Biochemist: The target is a putative nucleic acid-binding protein from Acidobacteriaceae: MQLAFWDSSSLVPLCVRQQPSKTVRELTLQYGLVVWWSTPAEMRAAFARLLRMGELTEIEHLGARQALDQLRLSWRELQPTEPLRAQAEALIDRFPLKAADALQLAAALAWCMDRPTHRPFISGDKQLISAASQLGFHAILS

The starting nanobody, numbered sequentially along its chain, is: QVQLVESGGGLVQVGGSLRLSCVVSGSFFSNSIIGWYRQAPGKRREMVADIESNGSTDYAGSVKGRFTISRDNAKKTSYLQMNNVKPEDTGVYYCRLWFFGFYWGQGTQVTVSS

How does it sit?

Structural biologist: Every structure and binding outcome here is computed, not measured. CDR3 lies along the target's L14 to P20 and reaches T28 and L71. CDR1 touches target Q19 and R25, CDR2 forms salt bridges with K22 and R25, and the framework covers target L29.

Biochemist: In CDR3, F99 touches target Q18, G101 hydrogen-bonds backbone to backbone with L14, and F102 meets T28 and L71. Should F99W+G101K+F102L be avoided?

Structural biologist: Yes, predicted binding drops sharply. The variant has no reliable pose, and this round cannot single out a mutation.

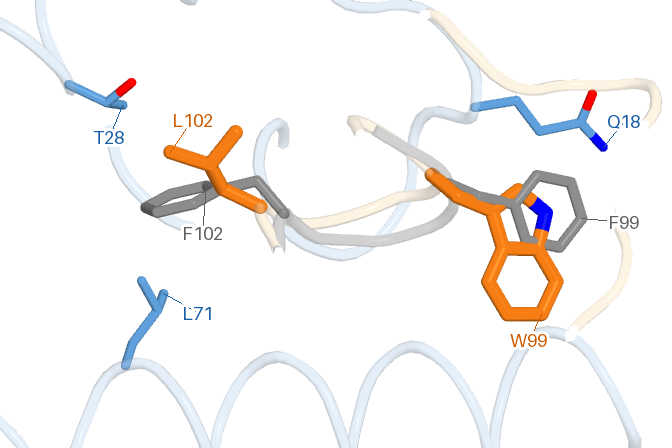
F99W and F102L, overlaid on the earlier pose near target Q18, T28 and L71, with old side chains gray, new ones orange and target residues blue. Each close-up shows one of several predicted models, with close polar atoms joined by dashes; the text counts only contacts that most of the models share.

Biochemist: I33 in CDR1 rests against target Q19 and R25. After I33P, how well does the nanobody bind?

Structural biologist: Less well, by prediction. Proline keeps those contacts, but binder F100 loses its backbone bond to target R17. The rigid ring may shift the neighboring loops.

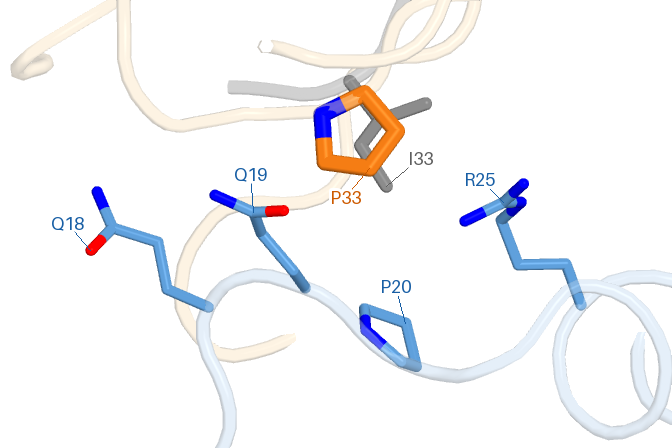
I33P beside target Q19 and R25.

Biochemist: D58 in CDR2 forms a salt bridge with target K22. Would ordering D58M give me a better binder?

Structural biologist: No, a much worse one is predicted. Methionine still touches the lysine but cannot pair with its charge, which probably explains the loss.

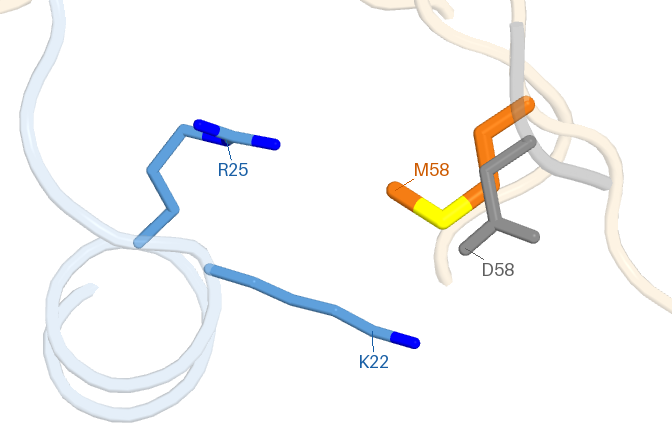
D58M near target K22 and R25.

Biochemist: Binder F100 contacts target V16, Q18 and E60, and its backbone bonds to R17. Does F100M undermine that?

Structural biologist: No, predicted binding improves, so this becomes the working design. Methionine keeps those contacts, and binder N31 gains a backbone hydrogen bond to target Q19. A flexible chain may fit here more easily than a ring.

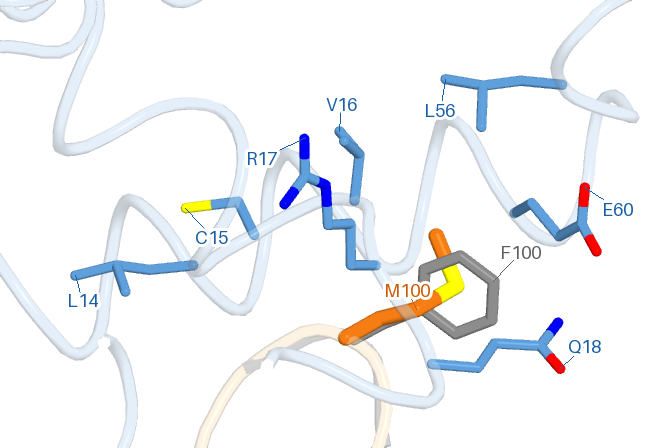
F100M among target V16, R17, Q18 and E60.

Biochemist: Next door, F99 leans on target Q18. How would you classify F99G?

Structural biologist: Enhancing, in the model, and we carry it forward. Glycine only grazes target R17 and Q18, and binder M100 loses its backbone bond to R17, but binder F28 now reaches target I59, E60 and G63. Removing the ring may let the loops settle differently.

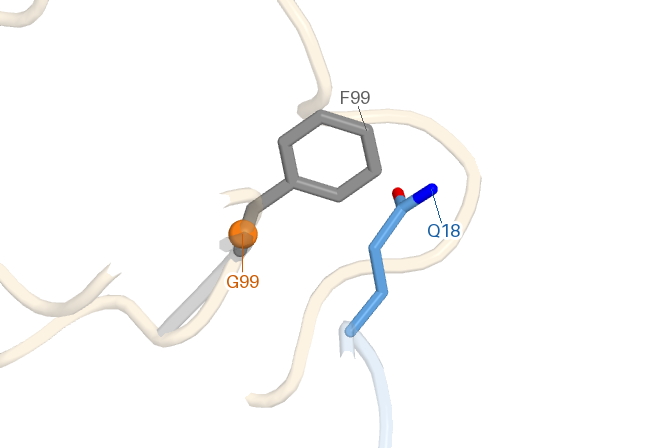
F99G beside target Q18.

Biochemist: The backbone of binder G101 now bonds to target L14 and C15. Should G101Y be avoided?

Structural biologist: Yes, computed binding falls steeply. Tyrosine makes no lasting contact, and binder F28 and N31 lose contacts too. There is probably no room for a ring where the backbones meet.

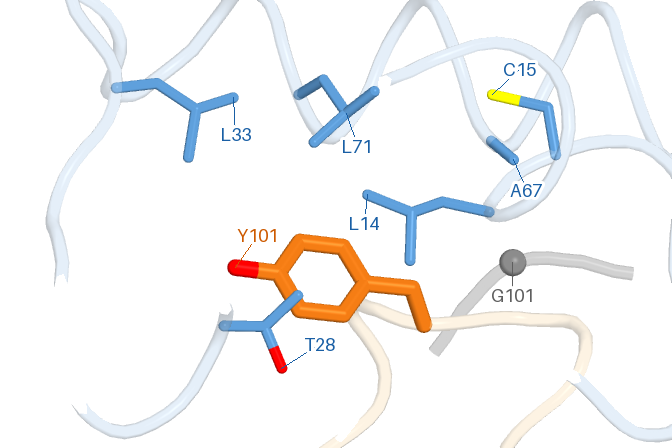
G101Y near target L14, C15, A67 and L71.

Biochemist: Back to I33, still against target Q19 and R25. How does binding look after I33L?

Structural biologist: Probably about as before, so we keep isoleucine. Leucine retains R25 and bonds through its backbone to target Q18. Binder W98 gains contact with Q18 while N31 loses it, apparently an even trade.

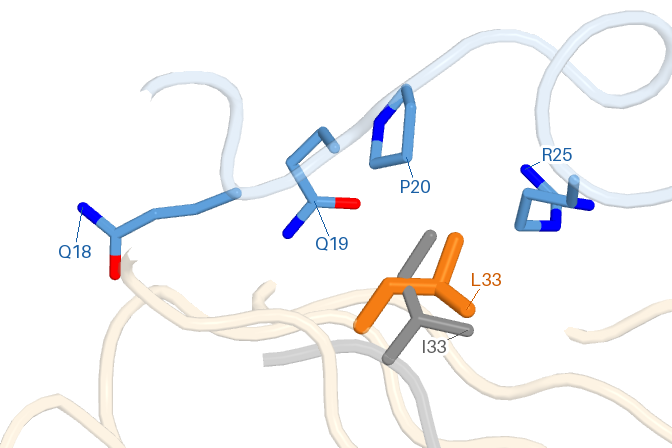
I33L near target Q18, Q19 and R25.

Biochemist: Binder F102 lies against target T28 and L71. Would F102Y be a better one to order?

Structural biologist: No, it is predicted to be equivalent, and the working design stands. The ring meets the same residues, and the hydroxyl seems to add little.

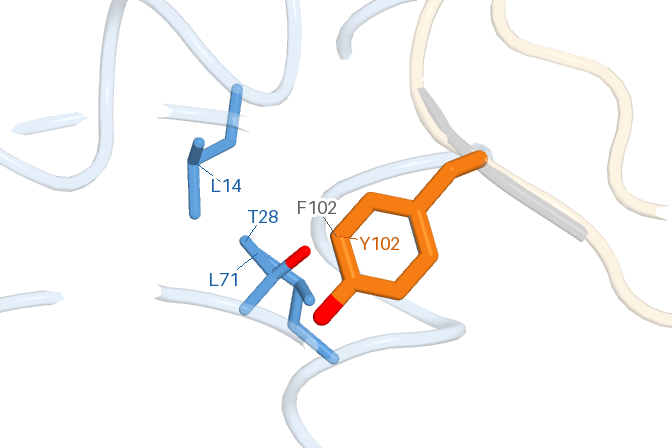
F102Y near target L14, T28 and L71.

Biochemist: F28 in CDR1 covers target I59, E60 and G63. Does F28G undermine the working design?

Structural biologist: Yes, severely, in the prediction. Glycine has no stable contact, and although binder N31 gains a hydrogen bond to target Q18, G101 loses its bond to C15. The cause could be lost packing or a looser CDR1 backbone.

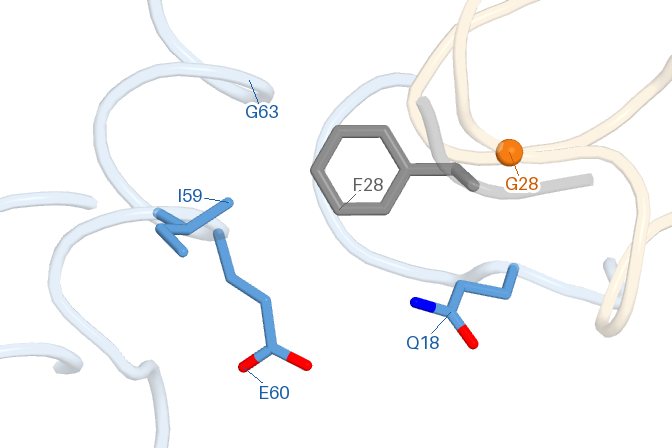
F28G near target I59, E60 and G63.

Biochemist: W98 in CDR3 sits against target P20 and R25. Is W98Y enhancing, neutral or detrimental?

Structural biologist: Strongly detrimental, as modelled. Tyrosine keeps both contacts and binder M100 regains its bond to target R17. However, binder R96 and G101 lose bonds to the target backbone at R25 and C15, and binder R45 leaves target L29. The larger indole may brace the surrounding interface.

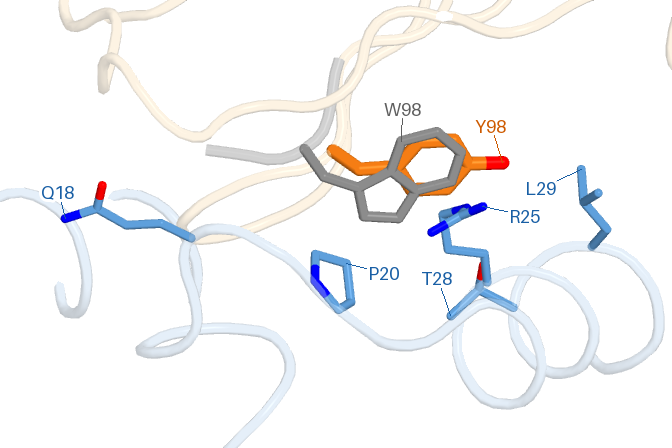
W98Y near target P20, R25 and T28.

Biochemist: Binder G101 again, with its backbone bonds to target L14 and C15. Should I avoid G101A?

Structural biologist: Yes, expect a large drop in binding. Alanine loses those bonds and merely brushes target A67, while binder F28, R45 and R96 also lose contacts. Even a methyl seems too much, or the loop needs a backbone shape that favors glycine.

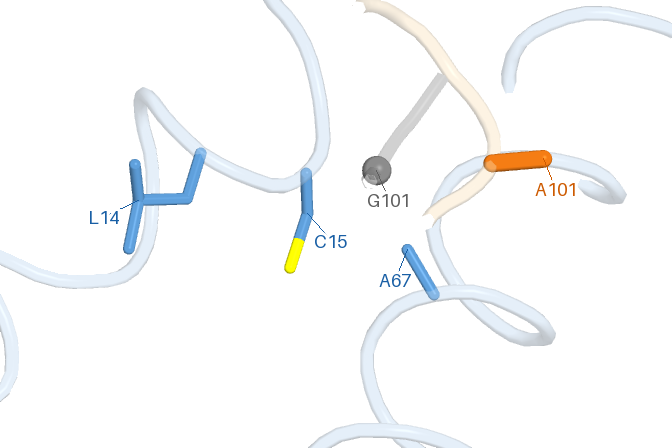
G101A near target L14, C15 and A67.

Biochemist: Binder F28 touches target I59, E60 and G63, I33 touches Q19 and R25, and F102 touches T28 and L71. How well does F28S+I33L+F102Y bind?

Structural biologist: Better, by prediction, and all three enter the working design. S28 makes no lasting contact, L33 adds a backbone bond to target Q18, and Y102 also reaches target L14. Binder S32, S53 and W98 gain contacts with target Q18 or Q19 as N31 lets go.

I33L and F102Y were neutral alone and F28S is untested alone, so no single mutation earns the credit. Still, the ring at 28 is dispensable here, suggesting that F28G suffered partly from glycine's flexibility.

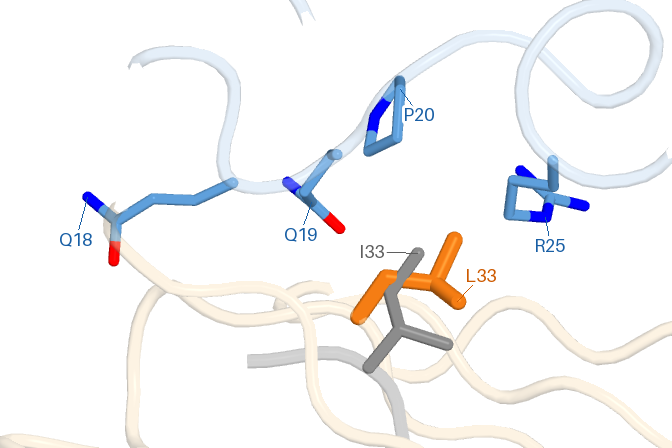
I33L, as part of the combination, near target Q18, Q19 and R25.

Biochemist: S53 in CDR2 hydrogen-bonds to target Q19, G101 bonds to L14 and C15, and Y102 meets L14, T28 and L71. Would ordering S53N+G101S+Y102F get me a better binder?

Structural biologist: No, a far worse one, according to the model. N53 keeps the bonds to Q19, F102 swaps target T28 for A67, and S101 loses the backbone pairing. Given the earlier rounds, I suspect G101S, though it is not isolated.

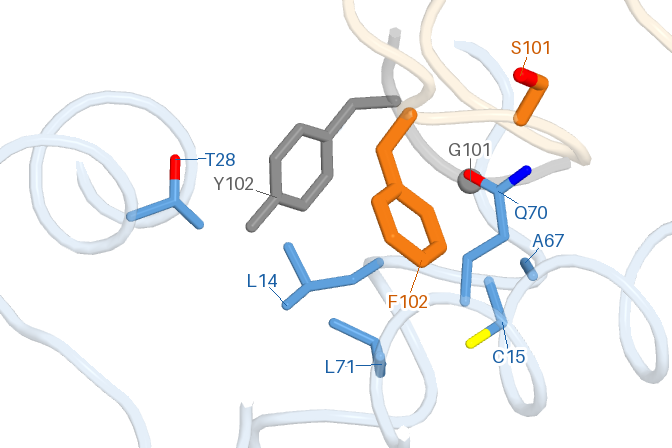
Y102F and G101S near target L14, C15, T28, A67 and L71.

Biochemist: Binder G99 only skims target C15, R17 and Q18. Does G99N undermine anything?

Structural biologist: Yes, predicted binding weakens. Asparagine makes little contact itself. Binder W98 gains target T28 and M100 bonds to R17, but binder S32, L33 and W98 all lose target Q18. A side chain here may disturb how that glutamine is held.

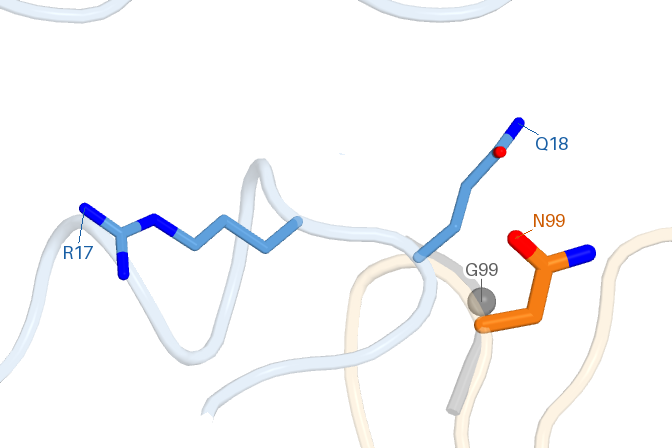
G99N beside target R17 and Q18.

Biochemist: How would you classify Y102V, where the binder's tyrosine spans target L14, T28 and L71?

Structural biologist: Highly detrimental to computed affinity. Valine scarcely reaches L14, binder R96 loses its bond to target R25, and W98 loses L14 and Q18. Valine is probably too short to fill this largely hydrophobic patch.

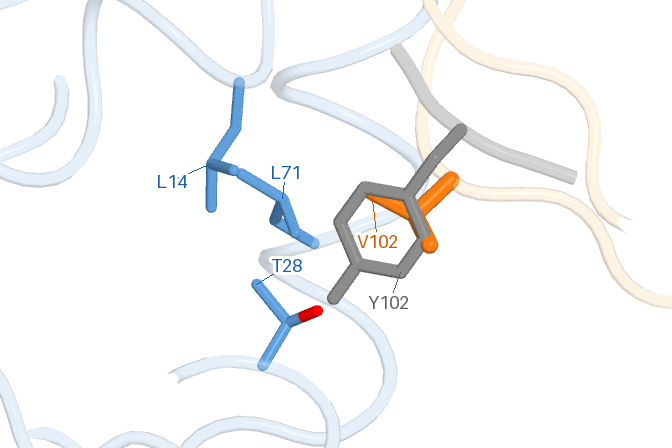
Y102V near target L14, T28 and L71.

Biochemist: Binder D58 still pairs with target K22. Should D58E be avoided?

Structural biologist: Not necessarily; it is predicted to be neutral, so aspartate stays. Glutamate keeps the salt bridge and packs against the lysine. Together with D58M, this suggests that charge matters more than length.

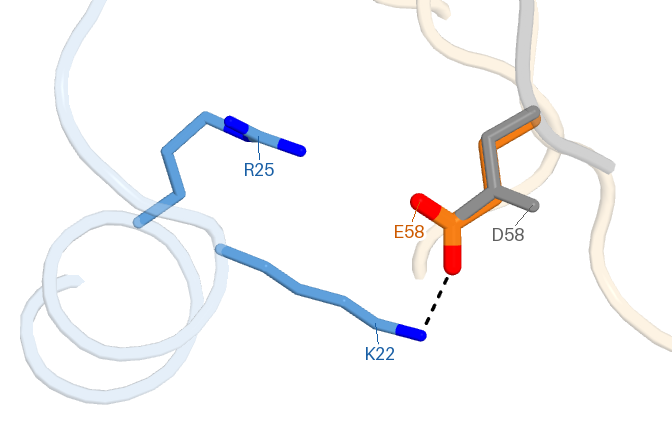
D58E near target K22 and R25.

Biochemist: Binder S53 bonds to target Q19, G99 skims C15, R17 and Q18, and Y102 covers L14, T28 and L71. After S53F+G99F+Y102W, how is binding?

Structural biologist: Probably much weaker. F53 loses the side-chain hydrogen bond to Q19, while W102 keeps the tyrosine's contacts. F99 touches target Q18, and binder S32, L33 and W98 lose it. That echoes G99N, but the blame could be shared.

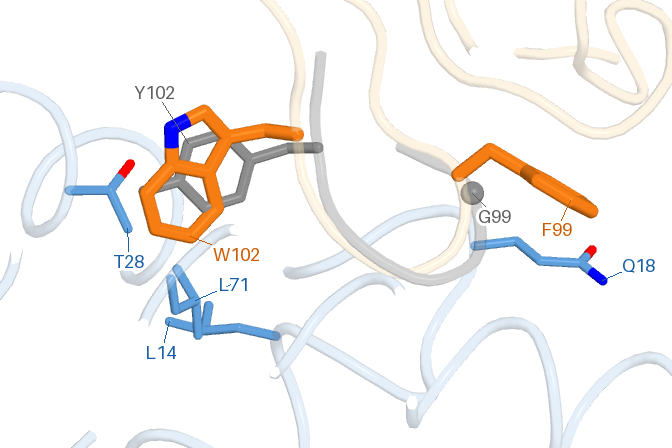
Y102W and G99F near target L14, Q18, T28 and L71.

Biochemist: Which design comes out best overall?

Structural biologist: The one carrying F28S+I33L+F99G+F100M+F102Y, predicted to bind far better than the start, with a confidently modelled interface: QVQLVESGGGLVQVGGSLRLSCVVSGSSFSNSLIGWYRQAPGKRREMVADIESNGSTDYAGSVKGRFTISRDNAKKTSYLQMNNVKPEDTGVYYCRLWGMGYYWGQGTQVTVSS

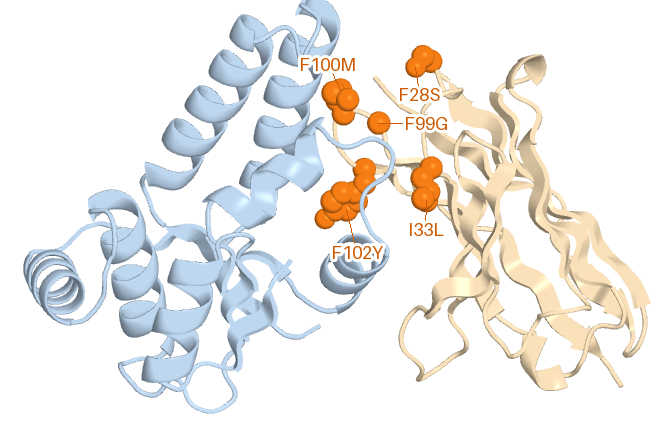
The final complex, target pale blue and binder pale orange, with side chains that differ from the start as orange spheres.

Biochemist: So what does this target want from a binder?

Structural biologist: The predictions favor a CDR3 that lies close: glycine at 101 to pair with the target backbone at L14 and C15, glycine at 99, and methionine at 100 against target V16, Q18 and E60. Flanking these, they favor tryptophan at 98 over target P20 and R25, and tyrosine or phenylalanine at 102 by target T28 and L71.

They also favor an acid at 58 for target K22, and leucine or isoleucine at 33, with binder S32 and S53 hydrogen-bonding to target Q18 and Q19. Binder D50 and R96 hold target R25, and Y37, R45 and W104 cover target L29, though none of these five was varied.

They argue against side chains at 99 and especially 101, a smaller ring at 98, valine at 102, proline at 33, glycine at 28 and losing the charge at 58.